Binder mutations against a SnoaL-like domain

The site on this SnoaL-like domain-containing protein from Gammaproteobacteria poses a problem of mixed chemistry: its strands and loops set nonpolar side chains among charged groups and exposed backbone. A binder has to cover the greasy parts without depriving the polar ones of partners. Here a 73-residue minibinder meets the site with two helices. All structures and binding effects described are computed predictions, and none has been measured.

Target sequence: MAFTEQEKLTIEIIDKQLDAYNNRDIEAFAATYHDDVEIHAFPGGLQYQGKDELIKRYGAKFSSLVYLNATSLNRIVNGSYLIDKERACSASETPENIETDVVVIASYQVEDGLIKRVCFMRD

Starting binder: SEEEKKERKKKFEQSMEFLEDHQEMYKKMLIKILNKNKEPTEQDKESIKVIHEVYERTEKNMEKGIKDYKKNN

Backbone model:
Amino acid sequence: MAFTEQEKLTIEIIDKQLDAYNNRDIEAFAATYHDDVEIHAFPGGLQYQGKDELIKRYGAKFSSLVYLNATSLNRIVNGSYLIDKERACSASETPENIETDVVVIASYQVEDGLIKRVCFMRD
Amino acid sequence: SEEEKKERKKKFEQSMEFLEDHQEMYKKMLIKILNKNKEPTEQDKESIKVIHEVYERTEKNMEKGIKDYKKNN
Repeated sequence: MAFTEQEKLTIEIIDKQLDAYNNRDIEAFAATYHDDVEIHAFPGGLQYQGKDELIKRYGAKFSSLVYLNATSLNRIVNGSYLIDKERACSASETPENIETDVVVIASYQVEDGLIKRVCFMRD
Repeated sequence: SEEEKKERKKKFEQSMEFLEDHQEMYKKMLIKILNKNKEPTEQDKESIKVIHEVYERTEKNMEKGIKDYKKNN
């Protein structure tokens, strides 16, 4: 089944966000997000809101790592919503010594071509 | 304080609205796959499992979130 035009845009912005993440490029990463972005988690609910806080948290993360890679294992798209099942690997000292290797399910809602709401499914 | 209590209520309400909206979207995603009038692909089967898992986790977290909010307020 072909994607709608909205769904193509949803995929494009999430892919830009993943590419920026994998390059640890905080400026490109933040550019994919809405100024009022909400970050939610299960459990815990709303964790924080706003691009300034997003930049602070992800900027610190990107600076602390020498390797970071998230790969989509399975993706569901419907209109402006996208669910990614992602494998994320990271290392802080050498790229060969992976310290974190996890699977996370992330749900994204896009609004006006930017990521407006995210929910991370935590164990 | 009254301000802290008001802020916790606001955050709780935003969280619940978000979860309710996403539960409805998860149902729509599932219905969309089932209405393809084709045999499910292996990717479709995995997607159904993922949607089901997200739906169940959302329900559990809504119940826990409500319980925790009432306990602290």

Each design mutates the incumbent, the best binder so far, beginning with this sequence.

1. What follows from leucine in place of Gln14, a first-helix residue that lies against target Leu46 and hydrogen-bonds to target Gln49? The design is a far better predicted binder and becomes the incumbent. Leu14 gives up the hydrogen bond but stays against Leu46, which probably favors a nonpolar neighbor. Elsewhere, binder Lys11 gains a hydrogen bond to the target's Gly44 backbone, and binder Tyr26 to target Ser107.

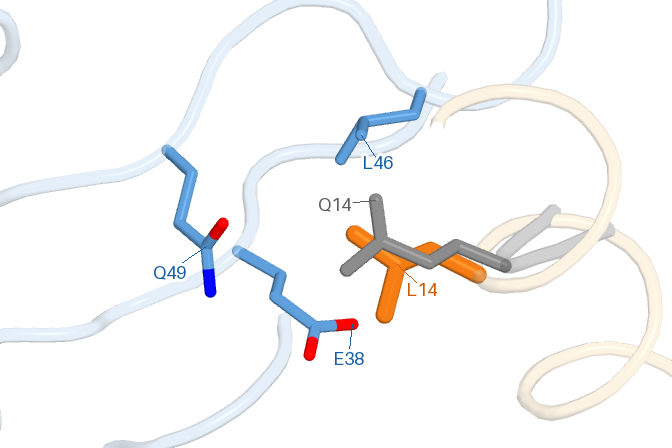
Leucine (orange) in place of binder Gln14 (gray), with target Glu38, Leu46 and Gln49 in blue. In every panel, a dashed line is a polar contact in that particular model; the text counts only contacts that most of the models share.

2. On the second helix, Ser47 hydrogen-bonds to target Asn74 and touches target Ile76. How does aspartate in place of Ser47 fare? It is inferior by the score, so serine stays. Asp47 keeps the same partners, and binder Gln43 adds a hydrogen bond to Asn74. These contacts do not explain the decline.

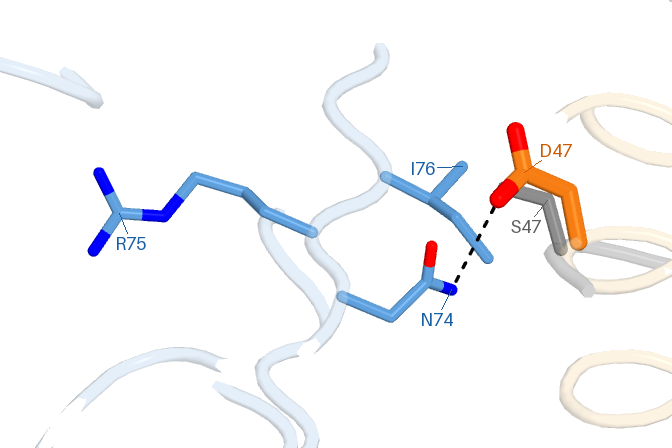
Aspartate in place of binder Ser47, with target Asn74, Arg75 and Ile76.

3. Does methionine in place of Leu14, which rests on target Leu46, make a difference? The mutation is predicted to be harmless, leaving the result about level, and leucine is retained. Met14 touches Leu46 and also reaches target Glu38. Either nonpolar side chain seems able to cover this spot, with no evident reward for extra reach.

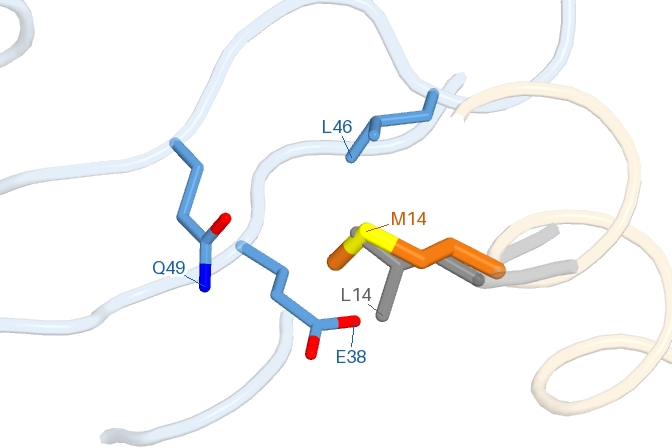
Methionine in place of binder Leu14, with target Glu38, Leu46 and Gln49.

4. What about lysine in place of Ile51, a second-helix neighbor of target Ile76? This is a far poorer predicted binder and is dropped. No reliable bound arrangement emerges, so its contacts cannot be described. A plausible cause is the cost of bringing a long, charged side chain against a nonpolar patch.

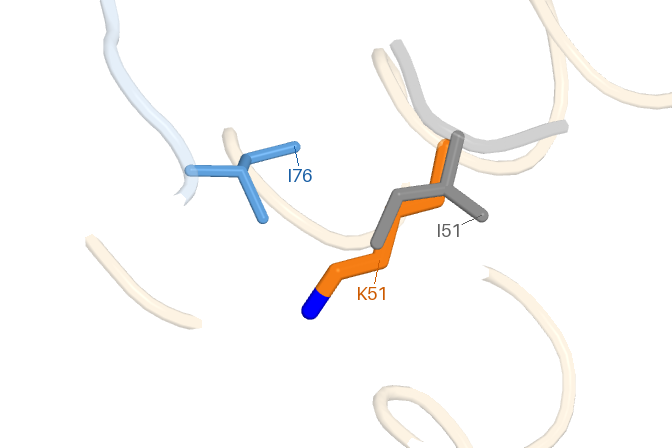
Lysine in place of binder Ile51, with target Ile76.

5. In the first helix, Lys11 touches target Leu46 and hydrogen-bonds to the target's Gly44 backbone, while Lys32 forms a salt bridge with target Glu7. What comes of isoleucine in place of Lys11 and tyrosine in place of Lys32? The pair is predicted to be very harmful, and both lysines stay. Ile11 only grazes Leu46, and Tyr32 hardly reaches target Met1. Polar interactions appear to be traded for little packing, though the blame cannot be divided between the mutations.

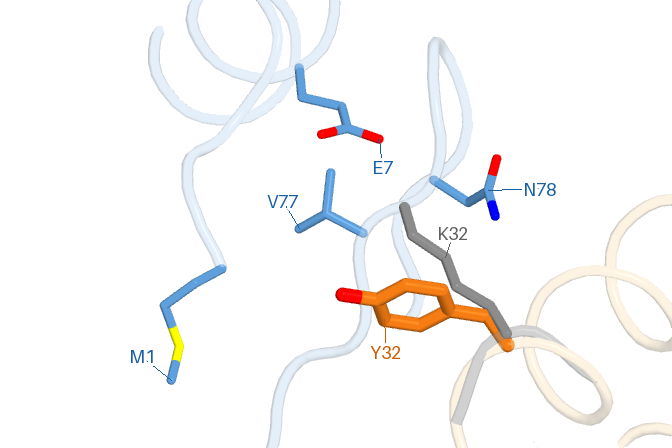
Tyrosine in place of binder Lys32, with target Met1, Glu7, Val77 and Asn78.

6. His22 in the first helix meets target Tyr81, and Asn61 in the second meets target Phe42. How does a design with isoleucine in place of His22 and lysine in place of Asn61 compare? It is far inferior by the score, and the incumbent stands. Ile22 lies against target Ser107 and Cys119, and Lys61 stays on Phe42. Binder Phe18 loses touch with Phe42, and binder Lys11 loses its backbone hydrogen bond. A disturbed fit along that target loop may be responsible, through either mutation or both.

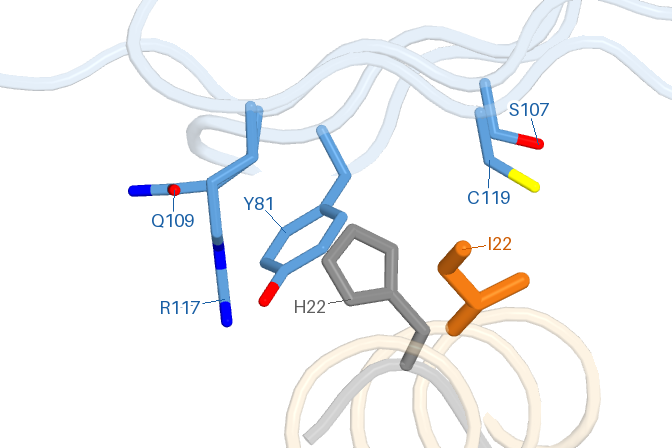
Isoleucine in place of binder His22, with target Tyr81, Ser107 and Cys119.

7. Glu17 in the first helix just brushes target Arg117, while Phe18 nestles among target His40, Phe42, Arg117 and Cys119. What is the effect of aspartate in place of Glu17 with serine in place of Phe18? The result is a poorer predicted binder and is set aside. Asp17 has no lasting contact, and Ser18 keeps only His40 and Arg117. Binder His22 moves from target Tyr81 to target Phe42 and Ser107. Serine probably cannot fill the space the ring leaves, although its effect is not isolated.

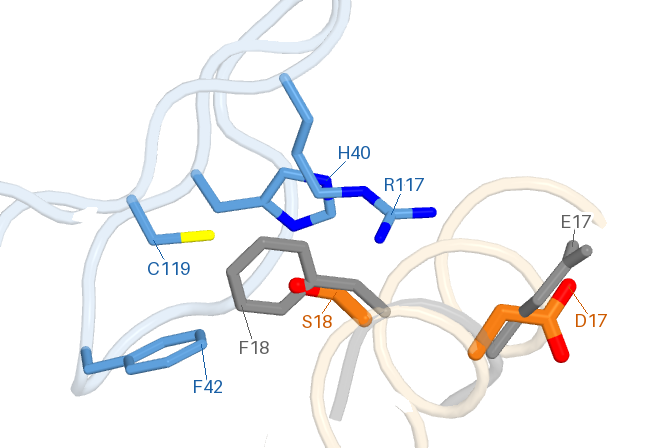
Serine in place of binder Phe18 and aspartate in place of binder Glu17, with target His40, Phe42, Arg117 and Cys119.

8. Lys28 in the first helix skims target Asn78, and Met29 lies among target Ile76, Asn78, Tyr81 and Ile83. What happens with leucine in place of Lys28 and glutamate in place of Met29? Together they are predicted to be very harmful, and neither is kept. Leu28 remains marginal. Glu29 touches Ile76 and hydrogen-bonds to Asn78 but leaves Tyr81 and Ile83. A carboxylate is costly to take out of water and likely suits this largely nonpolar patch badly, though Leu28 may contribute.

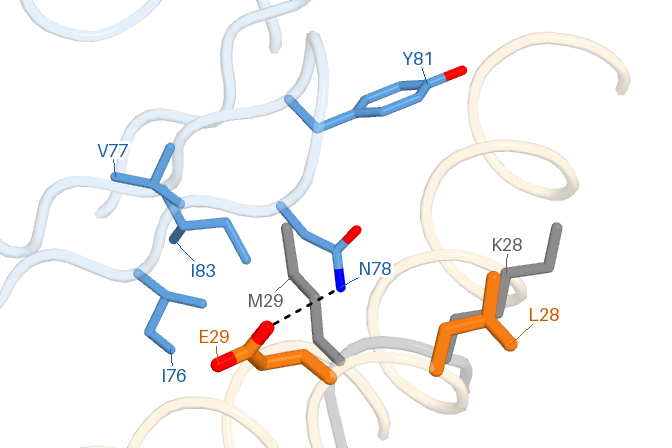
Glutamate in place of binder Met29 and leucine in place of binder Lys28, with target Ile76, Asn78, Tyr81 and Ile83.

9. On the second helix, Glu46 touches target Asn74 and pairs with target Lys85. Binder Arg57 lies along the target's Met121, hydrogen-bonds to its Arg122 backbone and forms a salt bridge with its Asp123. How do lysine in place of Glu46 and phenylalanine in place of Arg57 perform? By the score the design is far inferior, so it is discarded. Lys46 scarcely reaches Asn74, while Phe57 contacts target Phe42, Met121 and Arg122. The salt bridges are gone, and aromatic packing apparently cannot compensate for the combined loss.

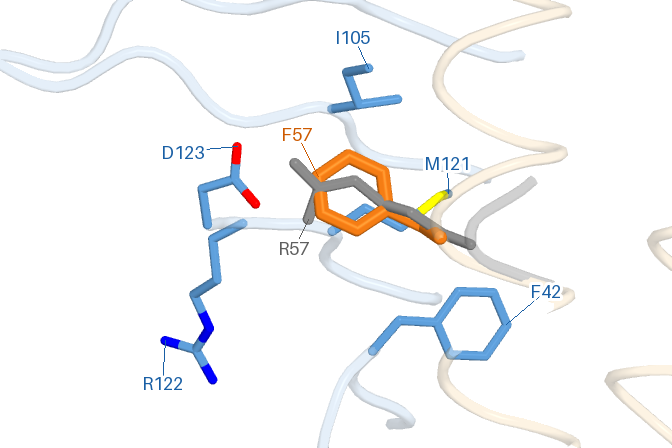
Phenylalanine in place of binder Arg57, with target Phe42, Met121, Arg122 and Asp123.

10. Binder Leu14 covers target Leu46, and binder Arg57 engages target Met121, Arg122 and Asp123. What results from phenylalanine in place of Leu14 plus leucine in place of Arg57? The design is a much poorer predicted binder, leaving the incumbent unchanged. It cannot be placed on the target with confidence. The ring may be too bulky, or arginine's polar interactions may be missed, but there are no contacts to decide between these ideas.

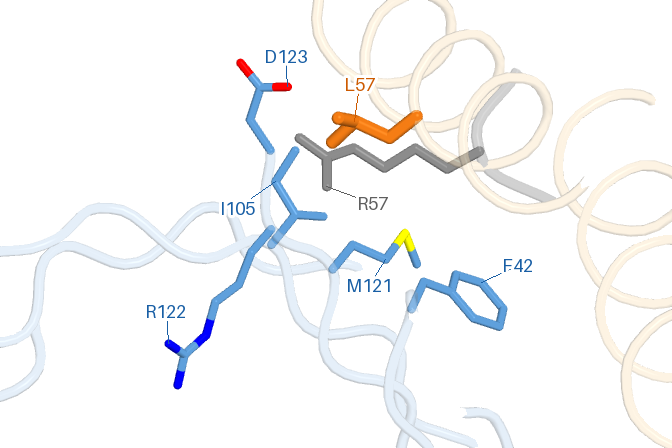
Leucine in place of binder Arg57, with target Phe42, Met121, Arg122 and Asp123.

11. Binder Ser47 contacts target Asn74 and Ile76, and binder Asn61 touches target Phe42. What does aspartate in place of Ser47 do alongside glutamate in place of Asn61? The combination is predicted to be helpful, and both mutations enter the incumbent. Asp47 keeps serine's partners. Glu61 lies against target Phe42 and Pro43 and hydrogen-bonds to the backbone of target Gly44 and Gly45. Binder Lys11 releases Gly44, and binder His22 shifts from target Tyr81 to target Phe42, Ser107 and Met121. Since Asp47 alone is unfavorable in design 2, the gain points to Glu61, whose carboxylate probably suits the loop's backbone NH groups.

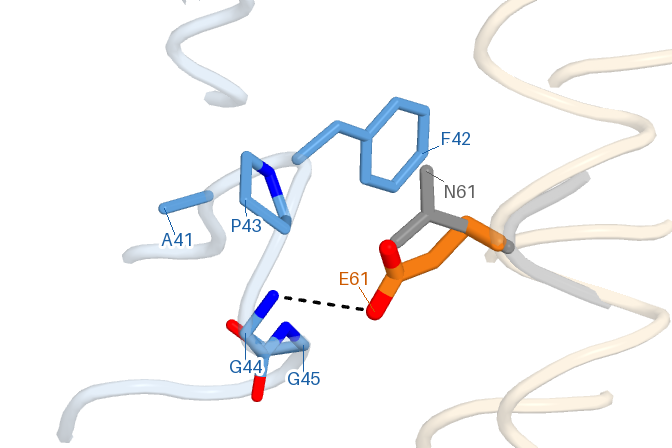
Glutamate in place of binder Asn61, with target Phe42, Pro43, Gly44 and Gly45.

12. In this incumbent, Tyr26 of the first helix has no consistent contact with the target. Does leucine in place of Tyr26 matter? The design is superior by the score and takes over. Leu26 only brushes target Ile83. Binder Arg57 gains a hydrogen bond to the target's Phe42 backbone, while some packing is lost, including that of binder Val54 on Ile83. The contacts give no clear explanation, though a smaller side chain might let the helices settle differently.

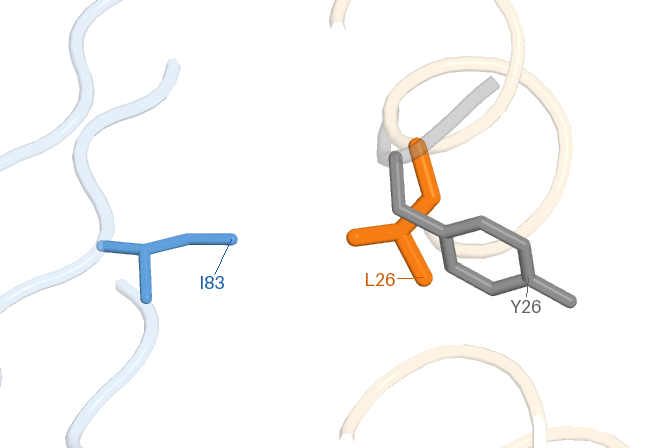
Leucine in place of binder Tyr26, with target Ile83.

13. How does asparagine in place of Met29 fare, where methionine spans target Ile76, Asn78, Tyr81 and Ile83? It is predicted to be harmful, so methionine stays. Asn29 touches and hydrogen-bonds to Asn78 but loses the other partners. This single mutation suggests that nonpolar reach matters more here than a hydrogen bond, which also fits the glutamate in design 8.

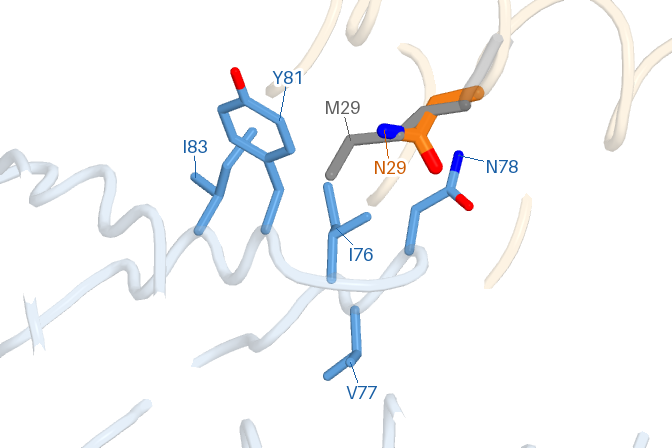
Asparagine in place of binder Met29, with target Ile76, Asn78, Tyr81 and Ile83.

14. Leu19 in the first helix rests on target Phe42, and Ile51 in the second on target Ile76. What follows from glutamine in place of Leu19 and threonine in place of Ile51? This design is a better predicted binder, and both mutations are carried forward. Gln19 still meets Phe42, whereas Thr51 only grazes Ile76. Binder Val54 regains target Ile83, but binder Glu46 loses its salt bridge to target Lys85. The gain is not evident from these contacts and cannot be assigned to either mutation. Small, neutral threonine seems to be accommodated where lysine is not.

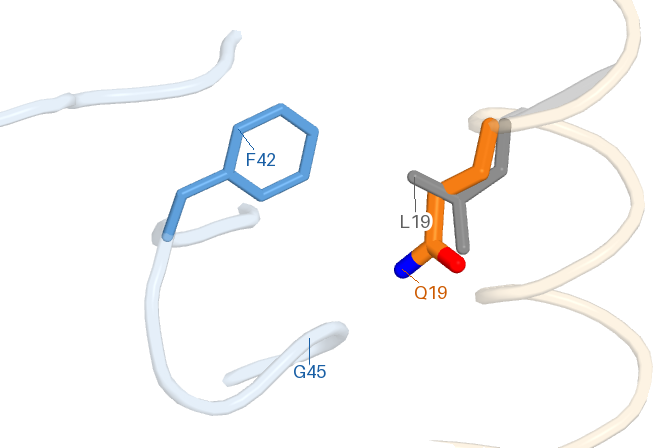
Glutamine in place of binder Leu19, with target Phe42 and Gly45.

15. What does lysine in place of Phe18 do, given that the ring contacts target His40, Phe42, Arg117 and Cys119? The mutation is predicted to be very harmful and is rejected. The modelled complex is too uncertain to show contacts. Lysine removes a broad aromatic surface and may put a positive charge near Arg117, which could explain a steeper fall than in the design carrying serine here.

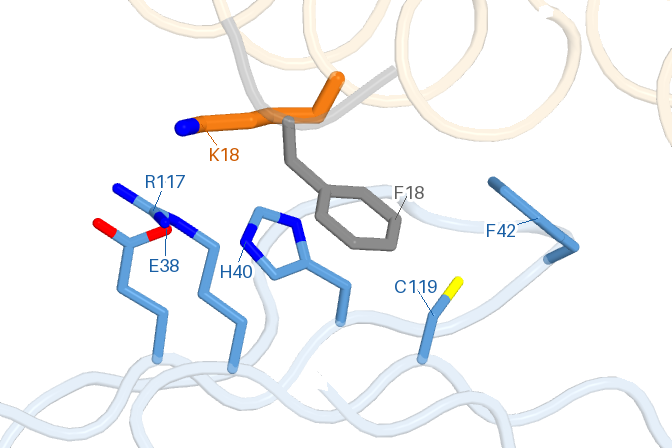
Lysine in place of binder Phe18, with target His40, Phe42, Arg117 and Cys119.

16. Met25 in the first helix touches target Tyr81, and Val50 in the second touches target Ile76. How do tyrosine in place of Met25 and tyrosine in place of Val50 turn out? They yield a far poorer predicted binder, and the incumbent remains. Tyr25 meets target Asn78 and Tyr81. Tyr50 reaches target Ile76, Ile83, Lys85 and Ile105 and hydrogen-bonds to the target backbone at Asp84 and Lys85. The added contacts do not account for the result; crowding by one or both rings is a possibility.

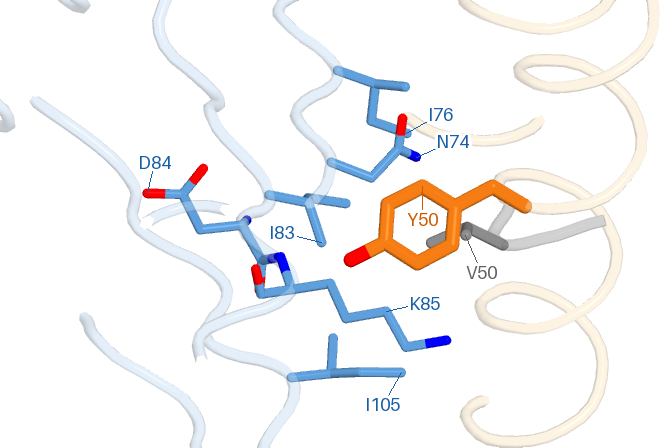
Tyrosine in place of binder Val50, with target Ile76, Ile83, Asp84, Lys85 and Ile105.

17. On the second helix, Gln43 hydrogen-bonds to target Asn74, while Glu61 touches the target's Phe42 and Pro43 and bonds to its Gly44 and Gly45 backbone. What comes of asparagine in place of Gln43 with histidine in place of Glu61? The design is far inferior by the score and is not kept. The shorter Asn43 hardly reaches Asn74, and His61 keeps the packing without the backbone bonds. The missing hydrogen bonds probably outweigh the return of binder Glu46's salt bridge to target Lys85, though neither mutation is tested alone.

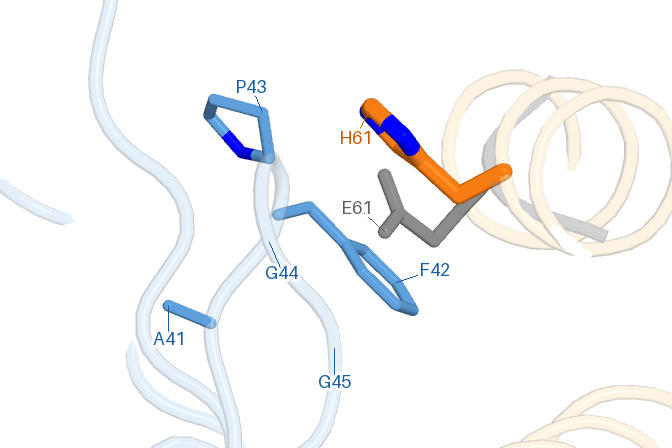
Histidine in place of binder Glu61, with target Phe42, Pro43, Gly44 and Gly45.

The best overall is design 14, a far better predicted binder than the start, with a confidently modelled interface. Its new residues are Leu14, Gln19, Leu26, Asp47, Thr51 and Glu61.

Final binder: SEEEKKERKKKFELSMEFQEDHQEMLKKMLIKILNKNKEPTEQDKEDIKVTHEVYERTEKEMEKGIKDYKKNN

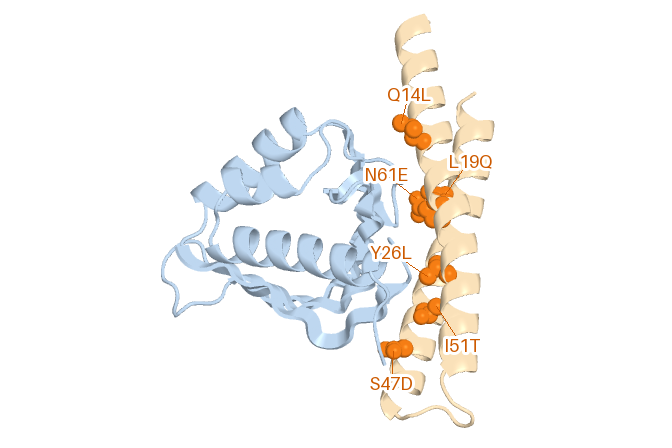
The final complex, with the target in pale blue, the binder in pale orange and side chains that differ from the start as orange spheres.

On the binder's first helix, the predictions favor leucine or methionine at position 14 against target Leu46, an aromatic ring at 18 among target His40, Phe42, Arg117 and Cys119, and a long nonpolar side chain at 29 over target Ile76 and Ile83. Leucine is preferred to tyrosine at 26, despite little direct contact.

Around that packing, they favor polar groups with specific partners, most clearly glutamate at binder position 61 for the target's Gly44 and Gly45 backbone. Evidence from paired mutations also supports keeping binder Arg57 for target Asp123, binder Lys32 for target Glu7 and binder Gln43 for target Asn74.

The predictions disfavor lysine at binder positions 18 and 51, asparagine or glutamate at 29, and tyrosines at 25 and 50 together. They tend to reward matching each patch in size and polarity over simply adding contacts.